Designing a minibinder against an HU family DNA-binding protein

The site on this HU family DNA-binding protein from Gammaproteobacteria posed a problem of covering grease. Leucine and aromatic side chains spread across its helices and strands, ending beside an acidic tail, and a small binder had to fit them while keeping its own fold. The structures and outcomes described here were computed, and no affinity was measured.

Target sequence: MTNNTFNKSDLSEKISGSLNLSSSLTSDYLAQLCGVLASSIALKNRAEFRDFGSFVKKTIRPRKFINPKTKNVSFLGETHTILFSPSKNLLDD

Starting binder: SSSFEEAARIFAEAMLEAAREEARRRGGESEEEFVRRFLRNSRSSLREIFREHFGDQLPEEELEEAAEAFAELILENAYELLRRLRG

This is the structural model for those sequences.
Amino acid sequence: MTNNTFNKSDLSEKISGSLNLSSSLTSDYLAQLCGVLASSIALKNRAEFRDFGSFVKKTIRPRKFINPKTKNVSFLGETHTILFSPSKNLLDD
Amino acid sequence: SSSFEEAARIFAEAMLEAAREEARRRGGESEEEFVRRFLRNSRSSLREIFREHFGDQLPEEELEEAAEAFAELILENAYELLRRLRG
């Protein structure tokens, strides 16, 4: 059976059968979505979602510390973190 | 834990911190009450994120189940982090 047509009935049966194995298939979809989000943040500095918010990579500028006792100067170089900026929909009562 | 579970924890932590910062900025209701409402408000949006990404790839029954699983993955991590902050 080399028919390349994949109709909705065939797809539904495959997914329904795989849903008894569903933790594995569901895990594949979750991994794909999380991977896309992580890649967007890494490559484009953000992943943006209407009516939810944005995950944003923040670059924290190099910082200088002066030990008040010894007067030694230390530098903390550029660092990155992930922040979430919620949409107003999440903030409403 | 798997890599997507670690990503979910990172996303949940960012969401929780944003909610806590907003609760502190407002100052009116308790931080925990605000954060729990914020997370409750997030559930439908999280389902919609999954549905928008996979909507063409799954029949409706499976799409809804997987979208709920995605929302639950994120929210359970956020609630677990919230519990740990209390103890």

The 87-residue binder had three helices. Each mutant carried several swaps and was compared with the reference, meaning the best design up to that point. The starting binder was the first reference.

The first mutant combined F38L, F50R, E62D and F70L, and predicted binding was greatly reduced. It had no reliable placement on the target. Binder F38 had rested against target F84, P86, L90 and L91, while binder F50 and F70 shared target L33. Shrinking two rings and turning another into a charged side chain probably weakened both hydrophobic patches.

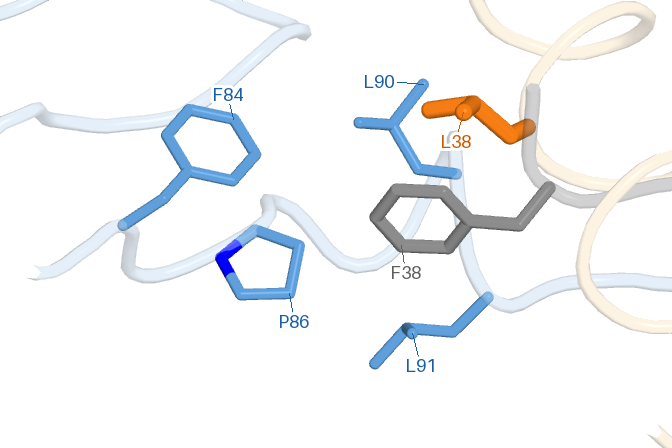
F38L laid onto the earlier pose near target F84, P86, L90 and L91, with the old side chain gray, the new one orange and target residues blue. Each close-up shows one of several predicted models, with close polar atoms joined by dashes; a bond that most other predictions lack is treated as absent in the text.

A14R with L73M also brought a large reduction in predicted binding, with no dependable pose. Binder A14 had fitted against target F55, I82 and L83, an awkward setting for a long, charged arginine. Binder L73 had only grazed target L30, making A14R the likelier cause.

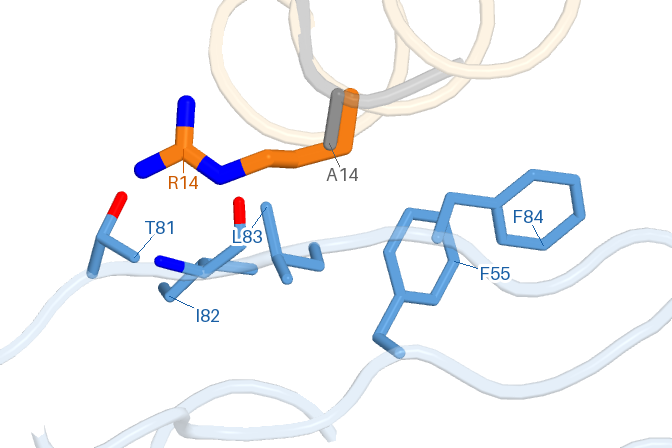
A14R laid onto the earlier pose beside target F55, I82, L83 and F84.

With A14Y, M15I, R26P and S45Y, predicted binding was sharply reduced and the pose became uncertain. Tyrosines replaced small binder residues facing target F55 and F52, which may have crowded the interface. Proline also removed the binder arginine that had hydrogen-bonded to the backbone of target L91 and paired with target D93.

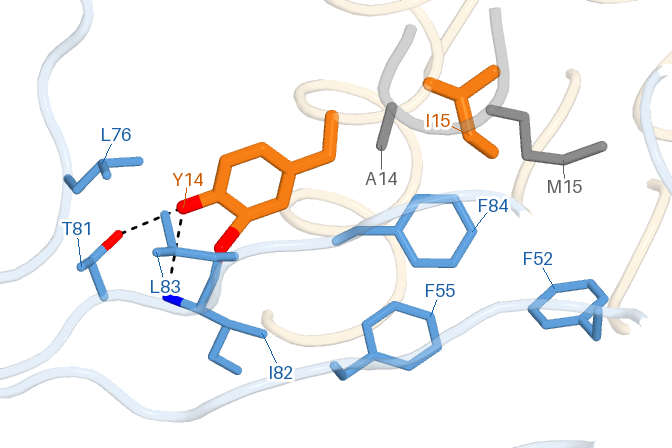
A14Y and M15I near target F52, F55, I82 and F84.

The mutant carrying A14L, S45T, L58N and E62F had far lower predicted binding and no settled pose. Leucine kept binder position 14 hydrophobic, so any trouble there was probably one of size. L58N also put a polar group where the binder had leaned on target Y29.

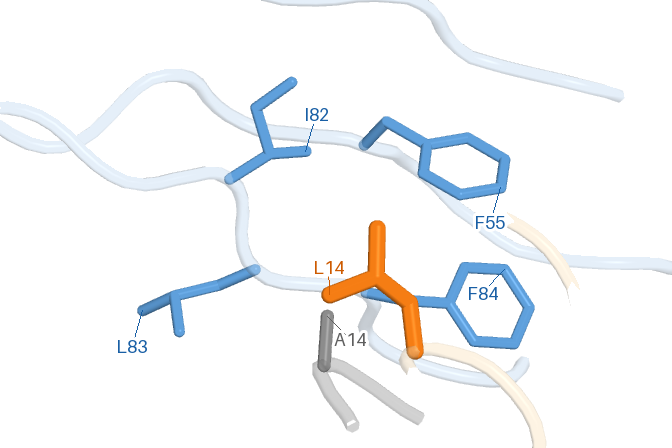
A14L beside target F55, I82, L83 and F84.

Pairing A18P with A69M greatly reduced predicted binding. Binder A18 had sat against target F84 and P86, and proline, which lacks a backbone NH, may have distorted the first helix there. Binder A69 had just brushed target T26 and L30. Without a trustworthy pose, the methionine's effect was unclear.

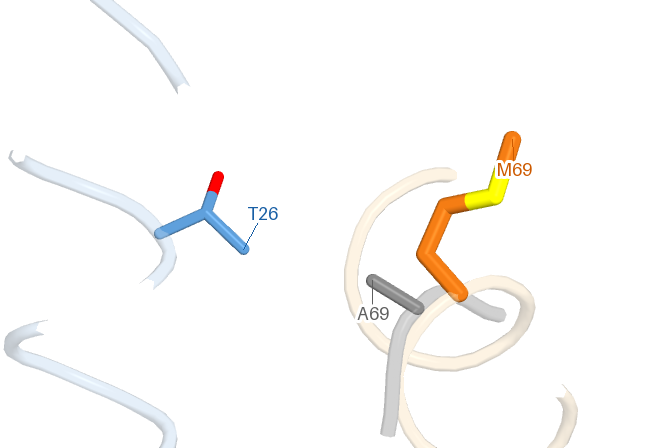
A69M laid onto the earlier pose near target T26.

F11Y, M15H, E22H and F54Y together left predicted binding much reduced, and the model could not place the binder securely. Binder F11 had met target L37, I41 and F55; binder M15, target F52, F55 and F84; and binder F54, target Y29, Q32 and L33. Each of these gained polar atoms, which are costly to bury without hydrogen-bond partners.

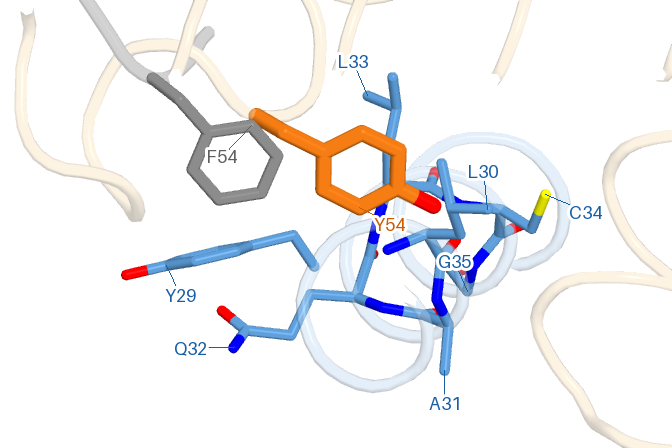
F54Y laid onto the earlier pose near target Y29, Q32 and L33.

For A18E, F38Y, L58E and E65R, the reduction in predicted binding was again large, and no convincing pose emerged. Glutamates replaced nonpolar binder residues that had touched target F84, P86 and Y29, and F38Y added a hydroxyl beside the same F84 and P86. The cost of stripping water from these groups was a plausible explanation.

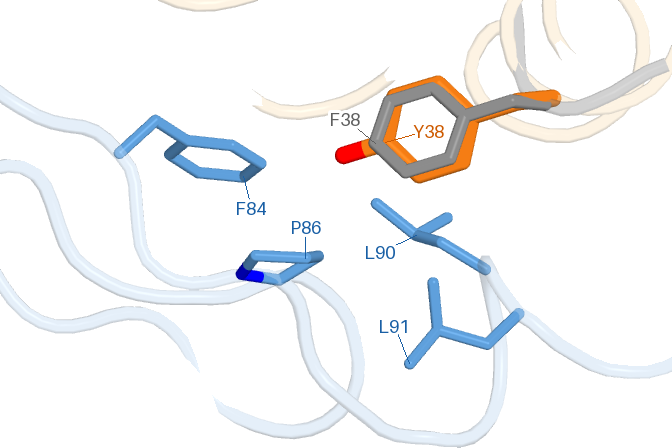
F38Y laid onto the earlier pose among target F84, P86, L90 and L91.

Predicted binding under F11I, E22V, F38L and F50I was steeply reduced, leaving the pose unresolved. These swaps were all to hydrophobic residues, but they removed binder rings that had covered target F55, F84 and Y29. Greasiness alone seemed insufficient when several side chains shrank and changed shape at once.

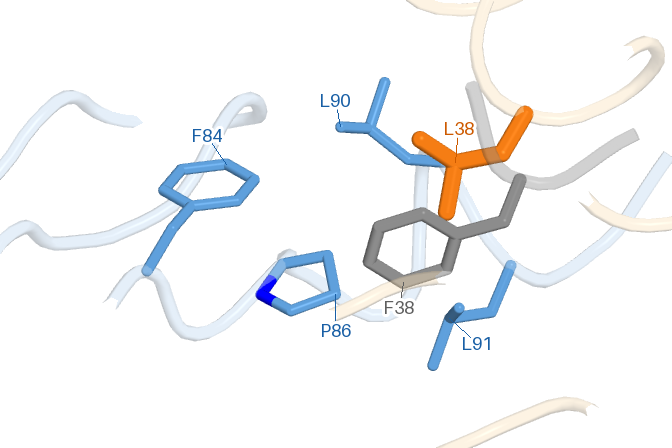
F38L near target F84, P86, L90 and L91.

A14W, R26V, I49V and P59F gave a mutant with greatly reduced predicted binding and no clear placement. Tryptophan probably overfilled the space by target F55, I82 and L83. The binder also gave up the arginine that had paired with target D93, and shortened its side chain facing target F49 and F52.

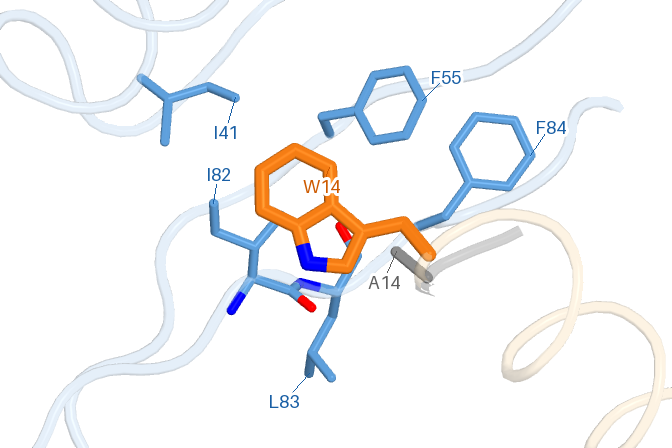
A14W laid onto the earlier pose near target F55, I82, L83 and F84.

Combining F4S, F11E, P59A and F70Y reduced predicted binding heavily, again without a credible pose. Serine could hardly cover target L30, A31 and C34 as binder F4 had. Glutamate at binder position 11 put a charge where a ring had met target L37, I41 and F55, a likely further penalty.

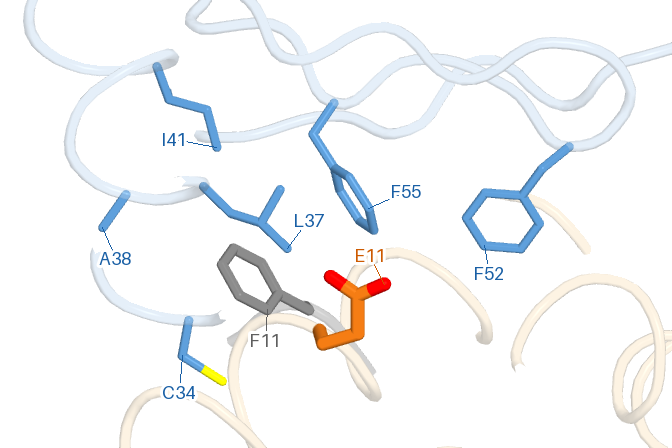
F11E laid onto the earlier pose among target L37, I41 and F55.

F4Y with E65R improved predicted binding, and this mutant became the reference. Binder Y4 covered target L30, A31 and C34 just as the phenylalanine had. Binder E65 had skimmed target L19, whereas R65 made no consistent contact. These contacts did not explain the gain, and neither swap could be credited alone.

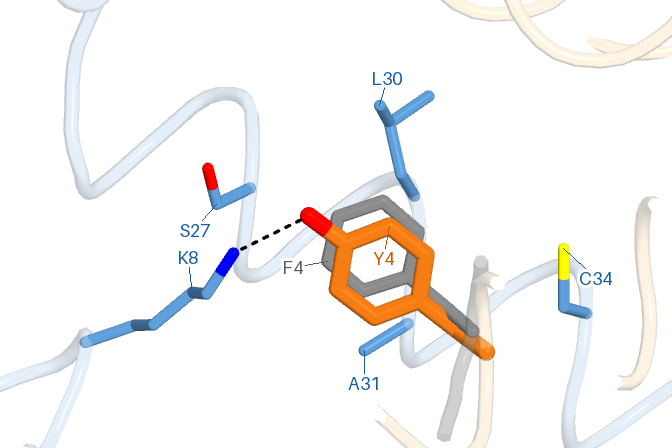
F4Y beside target S27, L30, A31 and C34.

Adding A7I, F38M, N41K and R84E improved predicted binding further, and all four were carried forward. Binder A7 had scarcely reached target C34, but I7 lay against both C34 and A38, apparently filling spare hydrophobic space. Binder M38 kept target P86 and L90 while releasing F84 and L91, and binder A14 picked up target F84. Binder K41 hydrogen-bonded to the backbone of target N89 and D92, where asparagine had used L90 and D92. Binder position 84 stayed off the interface. The gain came despite a lost hydrogen bond from binder S45 to target D51.

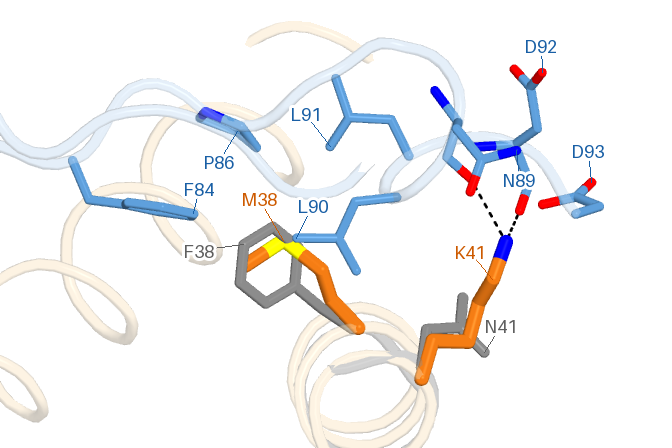
F38M and N41K near target P86, N89, L90 and D92, with the old binder laid onto the new pose.

Against this reference, A14F, R37D, I49F and R83V greatly reduced predicted binding and yielded no firm pose. R37D turned a salt bridge with target D93 into a likely repulsion, and I49F added bulk against target F49 and F52. Every larger residue tried at binder position 14 had now accompanied a large loss, suggesting a tight space, although none was tested alone.

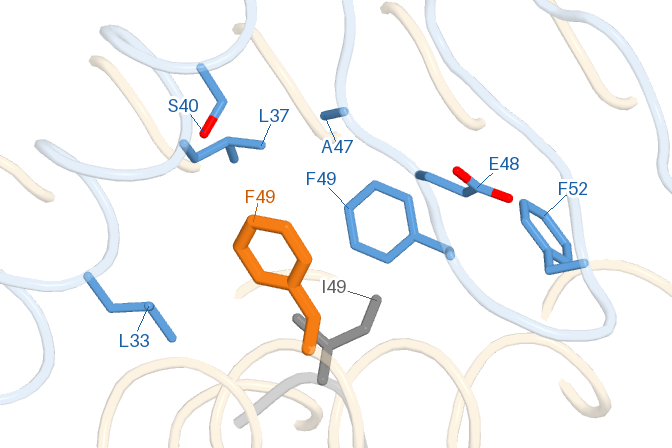
I49F near target L33, L37, F49 and F52.

A large reduction in predicted binding followed I7M, K41P, F54L and L58W, and the binder's placement was doubtful. Proline could not reproduce the hydrogen bonds from binder K41 to target N89 and D92, and may have bent the second helix. The swaps at binder positions 54 and 58 also reshaped the surface meeting target Y29.

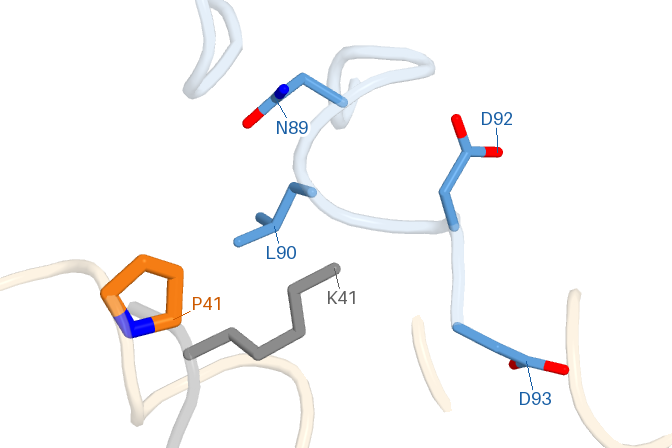
K41P laid onto the earlier pose beside target N89, L90, D92 and D93.

The mutant with I7S, I49V, L58A and L73V showed reduced predicted binding. All four side chains were smaller. Binder S7 kept target C34 but lost A38, binder V49 kept target F49 but lost F52, and binder V73 no longer rested on target L11. Binder A58 still reached target Y29. Thinner hydrophobic coverage was the likely cost.

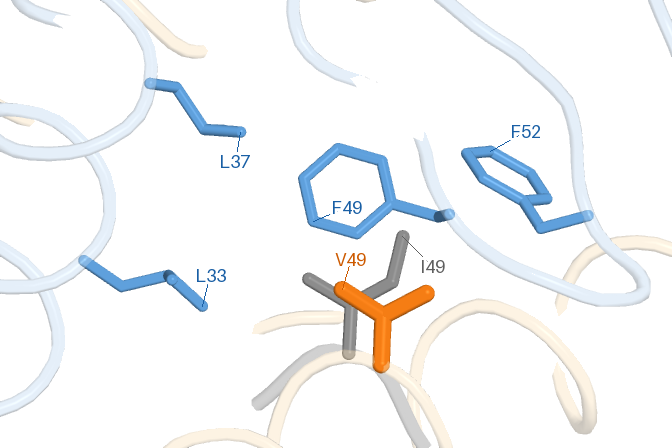
I49V near target L33, L37, F49 and F52.

Y4F, F11L, L58M and L73I likewise reduced predicted binding. In the current reference, binder Y4 hydrogen-bonded to target S27, which phenylalanine could not do. Binder L11 retained target F55 but let go of L37, I41 and I82, and binder I7 lost target A38. Binder M58 stayed on target Y29, and binder I73 added target I15 and L30, seemingly too little to compensate.

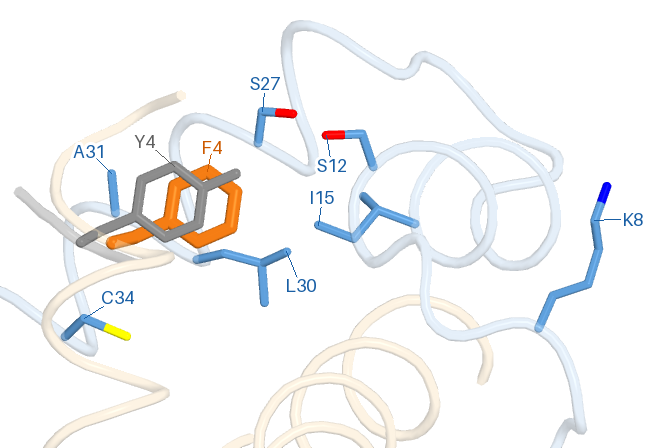
Y4F beside target S27, L30, A31 and C34.

With Y4F, F11V, M38K and A69P, predicted binding was greatly reduced, and the binder shifted on the target. Binder F4 held only target C34, binder V11 moved toward target F52 and F84, and binder A14 left target F55 and I82. Binder K38 lost target P86 but gained backbone hydrogen bonds along the target's tail and a salt bridge with D93, while binder P69 added target L19. The new polar contacts apparently could not make up for the displaced first helix.

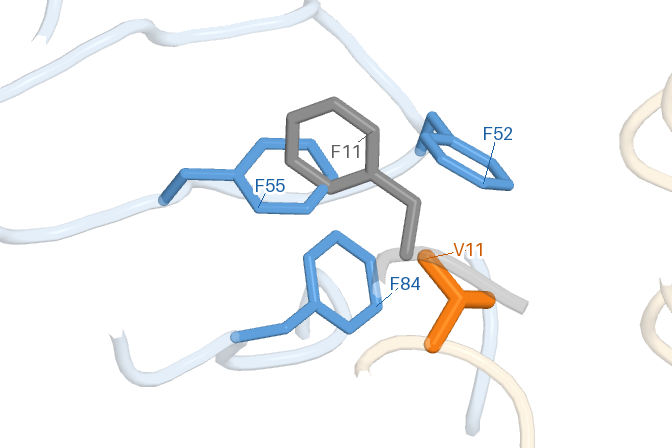
F11V near target F52, F55 and F84, with the old binder laid onto the new pose.

F11L, E17N, S45G and L82W improved predicted binding, and the mutant replaced the reference. Binder L11 again kept only target F55, binder G45 drew back from target F52, and binder N17 and W82 made no lasting target contact. Elsewhere, binder R37 gained a hydrogen bond to the backbone of target D92 and settled against D93, though other contacts with target F84, P86 and L90 were lost. The contacts gave no clear reason for the improvement. Since F11L had also appeared in a mutant with reduced predicted binding, it looked tolerable in some combinations rather than helpful in itself.

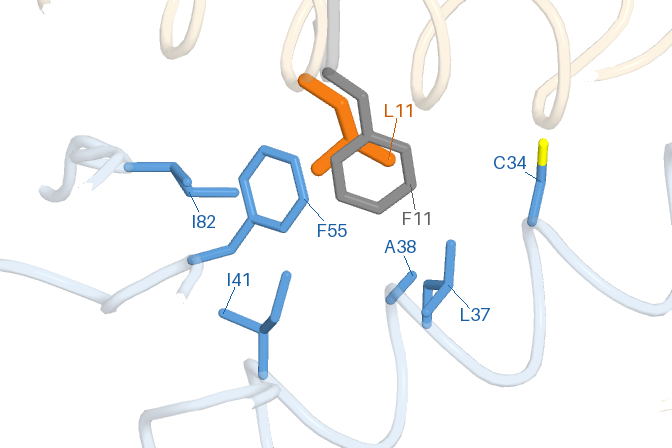
F11L near target L37, I41, F55 and I82.

That mutant was the best design overall, with a confidently modelled interface and predicted binding greatly improved over the start. It carried F4Y, A7I, F11L, E17N, F38M, N41K, S45G, E65R, L82W and R84E.

Final binder: SSSYEEIARILAEAMLNAAREEARRRGGESEEEFVRRMLRKSRSGLREIFREHFGDQLPEEELERAAEAFAELILENAYELWRELRG

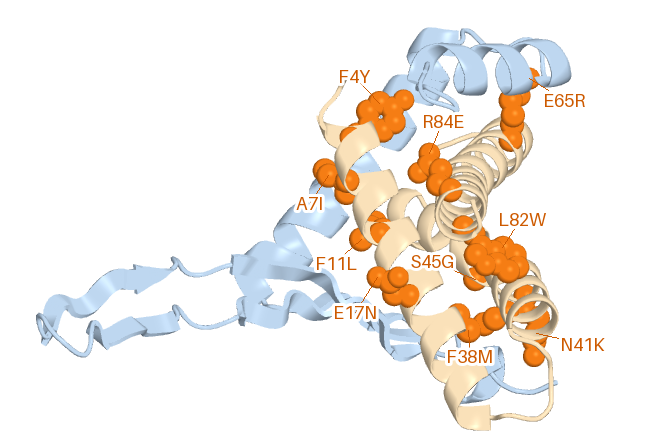
The whole final complex, with the target pale blue, the binder pale orange and side chains that differ from the start as orange spheres.

The predictions favored broad hydrophobic coverage with close attention to size. On the binder's first helix, that meant tyrosine at 4 over target L30, A31 and C34, isoleucine at 7 reaching target A38, and leucine or phenylalanine at 11 against target F55. Alanines at binder positions 14 and 18, with methionine at 15, fitted the target strands around F52, F55, I82 and F84. Binder I49, F50, F54, L58 and F70 covered target Y29, L33, F49 and F52, and binder L73 reached target L11. Methionine or phenylalanine at binder position 38 suited target P86 and L90. At the target's tail, the models favored basic side chains at binder positions 26, 37 and 41, hydrogen-bonding to the backbone of target N89, L91 and D92.

The predictions disfavored bulk at binder position 14, charges facing the hydrophobic patches, an acid beside target D93, prolines within the contacting helices, and shrinking several packing residues together. Because every mutant combined swaps, these preferences remained inferences about individual positions.